# Side-chain swaps in an antibody Fv directed at Pyrococcus abyssi QueD

A lone tryptophan, set in a helix rich in charged side chains, distinguished the site examined here on the putative 6-carboxy-5,6,7,8-tetrahydropterin synthase (QueD) of Pyrococcus abyssi. All structures and binding effects were computed, and experiments might show otherwise.

Target sequence: MKRVVSIKRRIYWTKEFDSSHFLELEYESKCRRLHGHTYRVEVEIEGEPNEHGMIFDFNHLSELIKTLDHKVIVSEKWVRYEEGYVLIEKNDKLLKLPRSEVVVIDKPNVTAEYIAEWISERILENAGENVREIRVRVWEDPRSYAEITLTLKPQGS

Starting Fv: VH: QVQLVESGGGVVQPGRSLRLSCTASGFIFSSHRMHWVRQAPAKGLEWVATISWEASHKQYADSVEGRFTFSRDNSQDTLYLQLNSLRPEDTAVYYCAKIWYTNEFYFDYWGQGTMVTVSS VL: AIRMTQSPSSFSASTGDRVTITCRASKGISNYVAWYQQKSGKAPKFLIYKASTLQSGVPSRFSGSGSGTDFTLTINSLQSEDFATYYCQQYRSYPLTFGQGTRVEIT

The predicted pose of the binder on its target:
């Protein structure tokens, strides 16, 4: 213990959620059809404990992922809002769904990469100055994932 | 540490124009829908306008439609509100604000506001 | 546009009091209601979303309730920092609209 020069701290959290989506693609693909995945999200956060002894509150992560669970995820590019509904028009689809059943993301498409980006950005908004790195992985199936890493710098760097 | 800083307010005569700016930091600005909300002196809050993250969707309150133009520069993390054909009833503190989710339109962060006074 | 009507417009209260503010929508808005606190000369501060869910960091003495057209913000045991103006806001549909405000003043 007296040989320790520094301490590096990291937390890990994971959860699954069920969602459906489709992709905007210029070519023919089954991914253009509305379909579902059981996604797995993994979150790693590096930093120092805050005033409560936590690097980041796991309850915030749980609440964030609940917003995606059992929802249709769509790009804002494809939607209009009509009296408590989301109207979705893309890839020869016209869907009208209750707003509570849809998550609209500010991304050009609904790939695992953009879902991971969207999640990482919401984590960042609740990260204190004690957080140095946020890493998010989104698995579409057991064998493949997309990963986003945000490296945080102090103000003014 | 989300920060929103408005500027460009001032005193102008009716019929004139102003351009308001809002600079953003502490979040990924280019990925967020943004809003303007105003408050006349000693009055309540009025939503003014919204703009999508790529500016592909804009909507305005009826009171300003056709006179105000909302735009953004994502390379500079900056919003603009062009106020044309100003009227005395446009006198207000103008806030820029953001929402947490694209389809959840409540304002989790606000700037401190910039004052616009329209009087002869 | 959906009108949001708050009552009362103002009242005086003392620390320790229970304060109740109501907000009525001109049509059904499910639970798409947010509440804000605004102190003089400051920007609004976000308190509650989905009618009853407290934002992180908001004291537990604040609570919200309601669904459909009738909504309530309650402050249990008012504190000195709670003297402010409170606004409800509907976010069911554009244009987004606010109540006219309720000013809570010290007796």

Binder residues carry the prefix HC (heavy chain) or LC (light chain), and unprefixed residues belong to the target. Numbering is sequential along each chain.

## HC H32Y

HC H32, in CDR-H1, donated or accepted a hydrogen bond at target E125. Given tyrosine there, the binder was predicted to bind better, and this mutant became the running best. HC Y32 kept the bond and also lay against R122, suggesting that the longer ring could serve both helix residues at once.

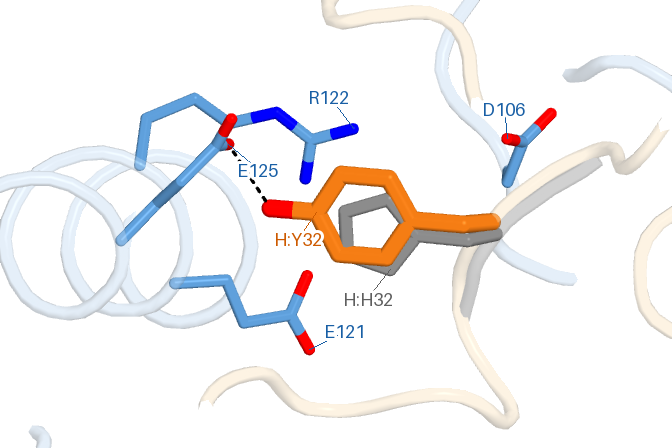
HC H32Y, with the old side chain in gray, the new in orange, and target D106, E121, R122 and E125 in blue. In every panel, a dashed line is a polar contact in that particular model; the discussion ignores those that don't recur across predictions.

## HC N103D

In CDR-H3, HC N103 rested against Y81, R99 and V104 and hydrogen-bonded to the backbone of V102 and V104. The aspartate mutant's predicted grip was far looser, and no reliable complex emerged. Aspartate has asparagine's shape but lacks its side-chain donor, so it probably could not pair with the target backbone in the same way.

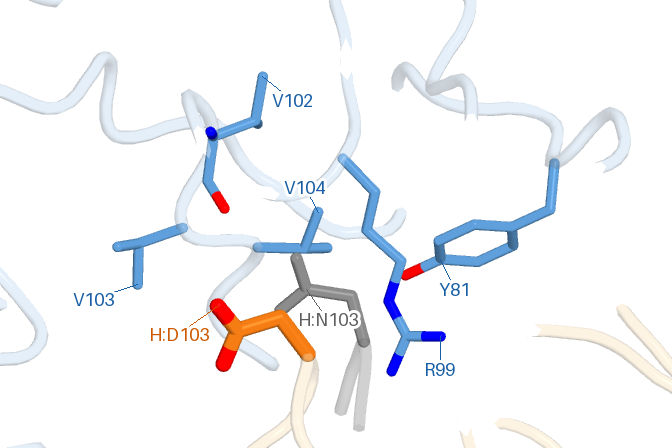
HC N103D beside target Y81, R99, V102 and V104.

## HC Y32W

Tryptophan replaced HC Y32, which touched R122 and hydrogen-bonded to E125. Modelled binding was severely impaired, and the binder's placement became uncertain. Since histidine and tyrosine both fitted, the fused ring may have been too broad or presented its polar group at the wrong angle.

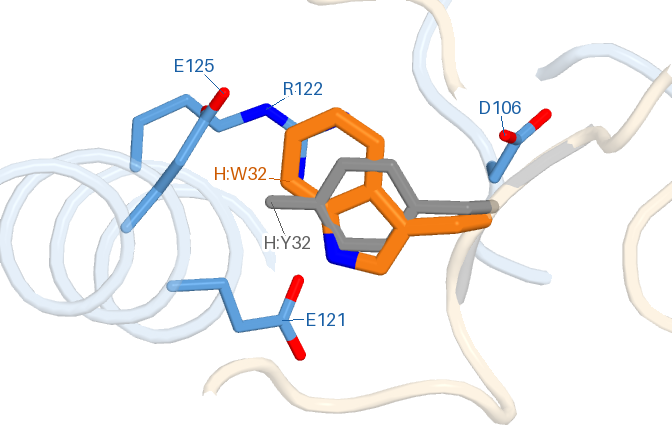
HC Y32W near target E121, R122 and E125.

## HC S56K/HC N103W/LC S93K

HC S56 in CDR-H2 had no steady partner, HC N103 bonded to the target backbone, and LC S93 in CDR-L3 grazed E83. Together the swaps were computed to disfavor binding strongly, leaving no dependable structure. Loss of the asparagine amide would fit the aspartate result, although the lysines could also have contributed.

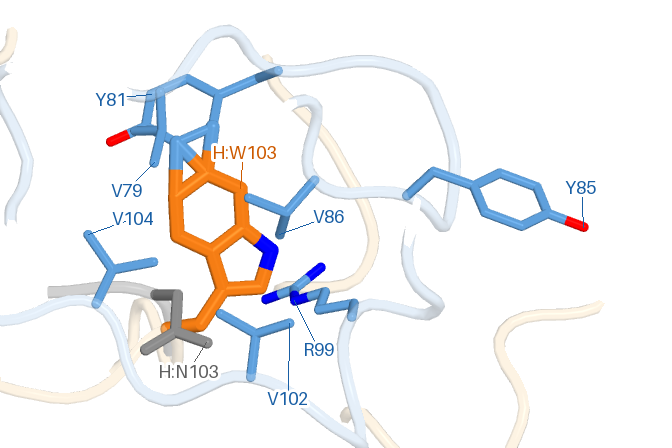
HC N103W among target Y81, R99, V102 and V104.

## HC K98R

HC K98, at the base of CDR-H3, formed a salt bridge with E125. With arginine instead, the binder was expected to bind far worse and could not be placed with confidence. Because the charge was unchanged, the position seemed to depend on lysine's slimmer tip or its bonding geometry.

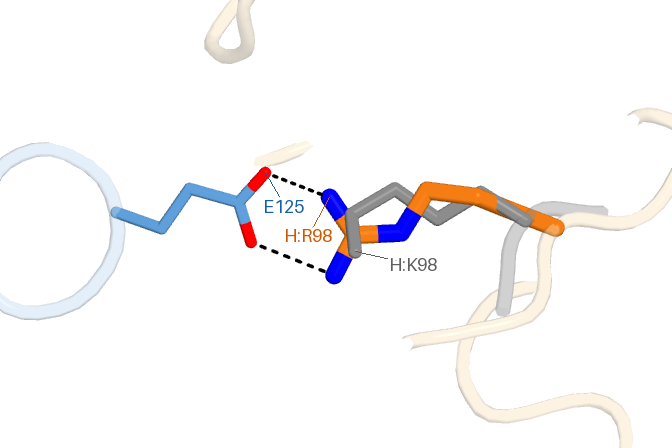
HC K98R opposite target E125.

## HC I28V/HC W53Y/HC T102S

HC I28 in CDR-H1 touched E121 and L124, while HC W53 in CDR-H2 covered E76, K77 and D106 through P108. HC T102 in CDR-H3 met V104 and hydrogen-bonded to D106. This mutant's computed grip was tighter, and all three swaps entered the running best.

HC V28 retained E121, HC Y53 lay on D106 and K107, and HC S102 kept its partners while adding a hydrogen bond from its backbone to Y81. Smaller side chains may have let the loops settle more comfortably, but no single swap could be credited.

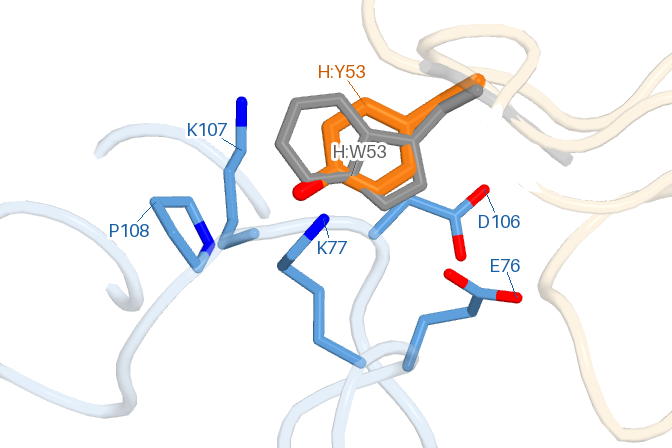
HC W53Y beside target E76, K77, D106, K107 and P108.

## HC Y101F/HC Y109R

Within CDR-H3, HC Y101 leaned on V103 and W118, whereas HC Y109 only brushed E125 and N126. Predicted binding was essentially preserved, and the running best stood. HC F101 held the same partners and HC R109 stayed peripheral, although HC N103 lost a bond to the R99 backbone. The ring at HC 101 probably mattered more than its hydroxyl.

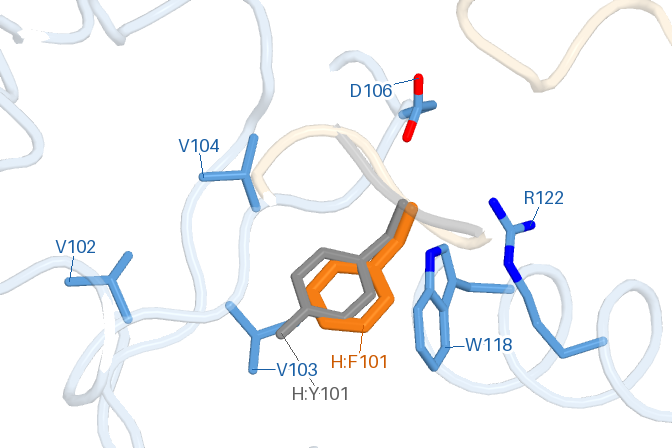
HC Y101F near target V103, W118 and R122.

## HC Y53Q/HC E54N

HC Y53 lay on D106 and K107, and its neighbor HC E54 scarcely reached K77. The paired swaps strongly disfavored binding in the model. HC Q53 hydrogen-bonded to E76 and D106, but the backbone bonds from HC R33 to D106 and HC S102 to Y81 disappeared. New polar contacts may have been poor compensation for an aromatic face.

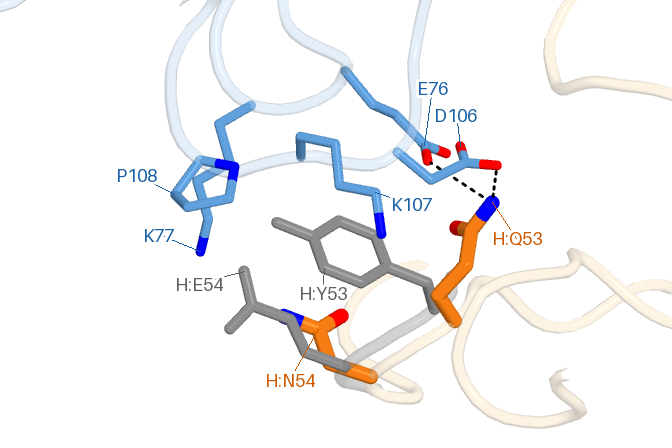
HC Y53Q/HC E54N with target E76, K77, D106 and K107.

## HC V28I/HC R33Y/HC Y53W

HC V28 touched E121, HC Y53 touched D106 and K107, and HC R33 in CDR-H1 formed a salt bridge with E76. Given these swaps, the binder was predicted to bind far worse, with no trustworthy pose. Two of them restored starting residues, so suspicion fell on the loss of arginine, though it was not tested alone.

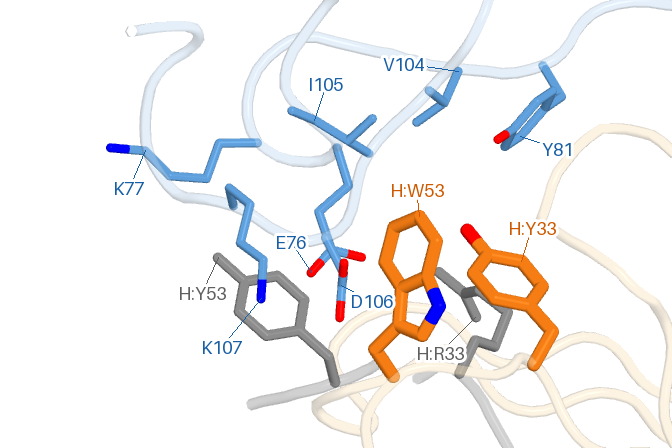
HC Y53W/HC R33Y with target E76, K77, D106 and K107.

## HC E54D/HC F105W

HC E54 made only glancing contact with K77, and HC F105 in CDR-H3 sat against Y81 and R99. The mutant's modelled grip was tighter, and both swaps were carried forward.

HC D54 now formed a salt bridge with K77, which also gained a hydrogen bond from HC S56. HC W105 kept Y81 and R99, while HC N103 ceased to pack against R99. A better-placed carboxylate, a broader ring against the arginine, or both could explain the gain.

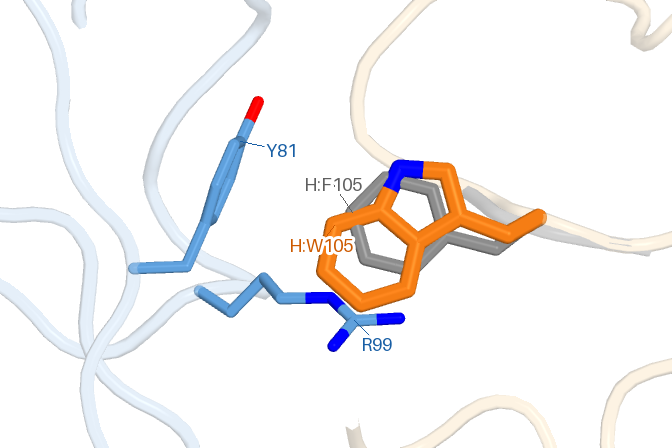
HC F105W against target Y81 and R99.

## HC R33I/HC D54E

HC R33 and HC D54 formed salt bridges with the adjacent E76 and K77, respectively. Predicted binding under the two swaps was greatly impaired. HC I33 found no lasting partner, HC E54 sat near the like-charged D106, and HC Y53 slipped off K77 and K107. The loss of complementary charges was the likely cause.

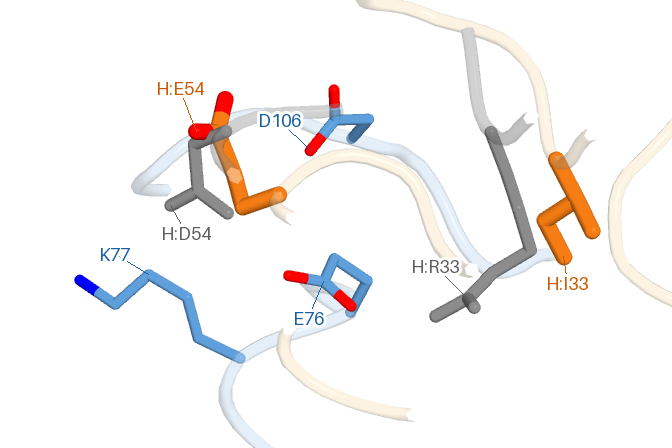
HC D54E/HC R33I near target E76, K77 and D106.

## HC Y53Q/HC S56Y/LC Y32D

HC Y53 by now covered E76, K77, D106 and K107, HC S56 bonded to K77, and LC Y32 in CDR-L1 rested on R99. This combination was computed to disfavor binding.

LC D32 gained a salt bridge with R99 and HC Q53 hydrogen-bonded to E76, but HC Y56 made no steady contact and HC R33 lost its bridge to E76. Disruption around E76 and K77 apparently outweighed the new pairings.

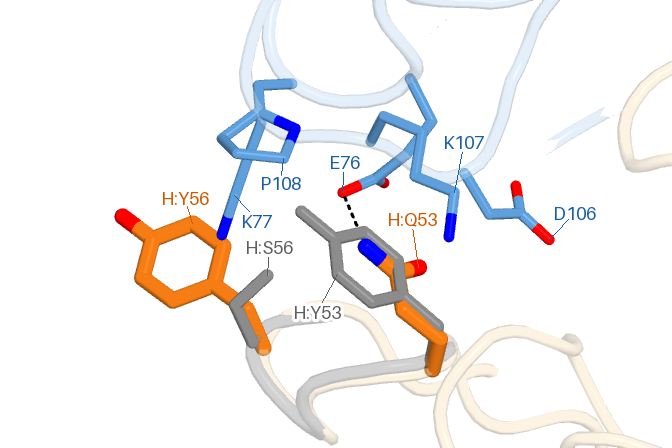
HC Y53Q/HC S56Y beside target E76, K77, D106 and K107.

## HC D54E/HC K98Q

HC D54 paired with K77, and HC K98 with E125. With both replaced, the binder was expected to bind far worse, and its position was unresolved. Glutamate at HC 54 had been tolerated earlier, making removal of the lysine's charge the likelier cause.

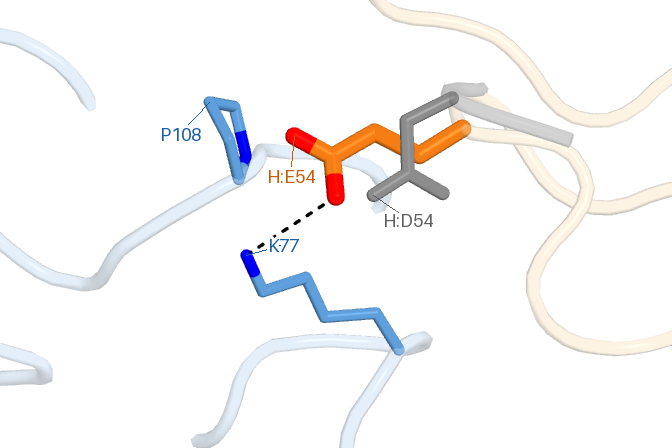
HC D54E near target K77 and P108, with the old binder superimposed on the new pose.

## HC F27M/HC Y32N/HC W100E

HC F27 in CDR-H1 skimmed L124 and E125, and HC Y32 engaged E121, R122 and E125. HC W100 in CDR-H3 lay across L64, T67 and R122 and bonded to E125. The mutant's predicted grip was looser.

HC M27 remained marginal, HC N32 hydrogen-bonded to R122, and HC E100 hardly reached that residue. Stripping two aromatic rings from the helical surface probably accounted for the decline.

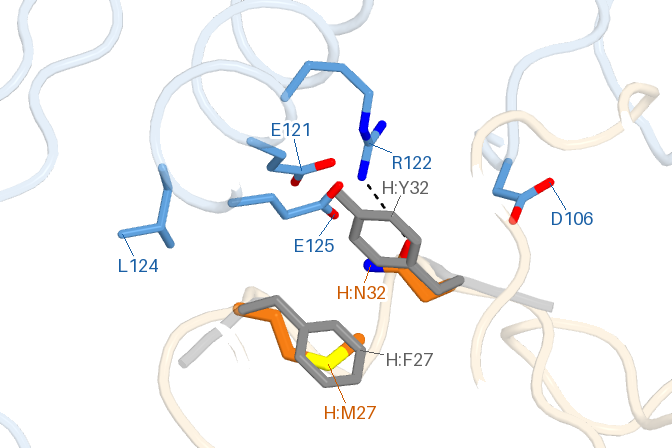
HC Y32N/HC F27M with target E121, R122, L124 and E125.

## HC K98N/HC E104Q

HC K98 bridged to E125, while HC E104, further along CDR-H3, lightly touched R99. Computed binding was severely impaired, leaving no reliable contacts to inspect. The result matched the other replacements of HC K98, although a contribution from HC E104Q could not be excluded.

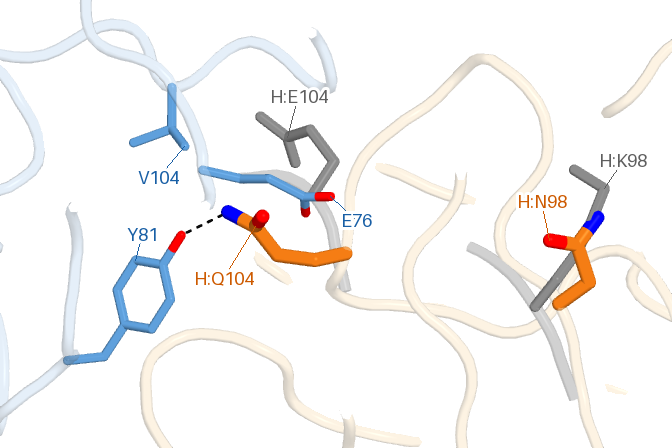
HC E104Q/HC K98N with target E76, Y81 and V104, the old binder overlaid on the new pose.

## HC I28V/HC H32Y/HC W53Y/HC E54D/HC T102S/HC F105W

The best design overall carried these six swaps. It had a confidently modelled interface and was predicted to bind far better than the starting Fv.

Final Fv: VH: QVQLVESGGGVVQPGRSLRLSCTASGFVFSSYRMHWVRQAPAKGLEWVATISYDASHKQYADSVEGRFTFSRDNSQDTLYLQLNSLRPEDTAVYYCAKIWYSNEWYFDYWGQGTMVTVSS VL: AIRMTQSPSSFSASTGDRVTITCRASKGISNYVAWYQQKSGKAPKFLIYKASTLQSGVPSRFSGSGSGTDFTLTINSLQSEDFATYYCQQYRSYPLTFGQGTRVEIT

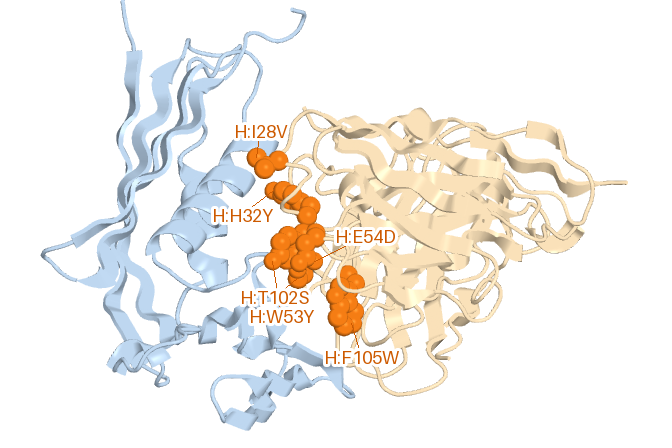
The final complex, with the target in pale blue, the binder in pale orange and side chains differing from the start as orange spheres.

Against the helix bearing W118, R122 and E125, the predictions favored lysine at HC 98 and tyrosine at HC 32, both supported by single swaps. Combined swaps suggested keeping tryptophan at HC 100 and either tyrosine or phenylalanine at HC 101. Along the V102 to V104 strand, they favored the neutral amide of asparagine at HC 103. The best design flanked it with a small hydroxyl residue at HC 102 and tryptophan at HC 105, while its unchanged light chain held E83 and R99.

Around E76, K77 and D106, where the evidence came only from combinations, the predictions favored arginine at HC 33, an aromatic ring at HC 53 and aspartate at HC 54. They weighed against breaking these salt bridges or trading interface rings for smaller polar residues. They also cautioned against trusting chemical resemblance, since HC K98R, HC N103D and HC Y32W each caused a large loss in predicted binding.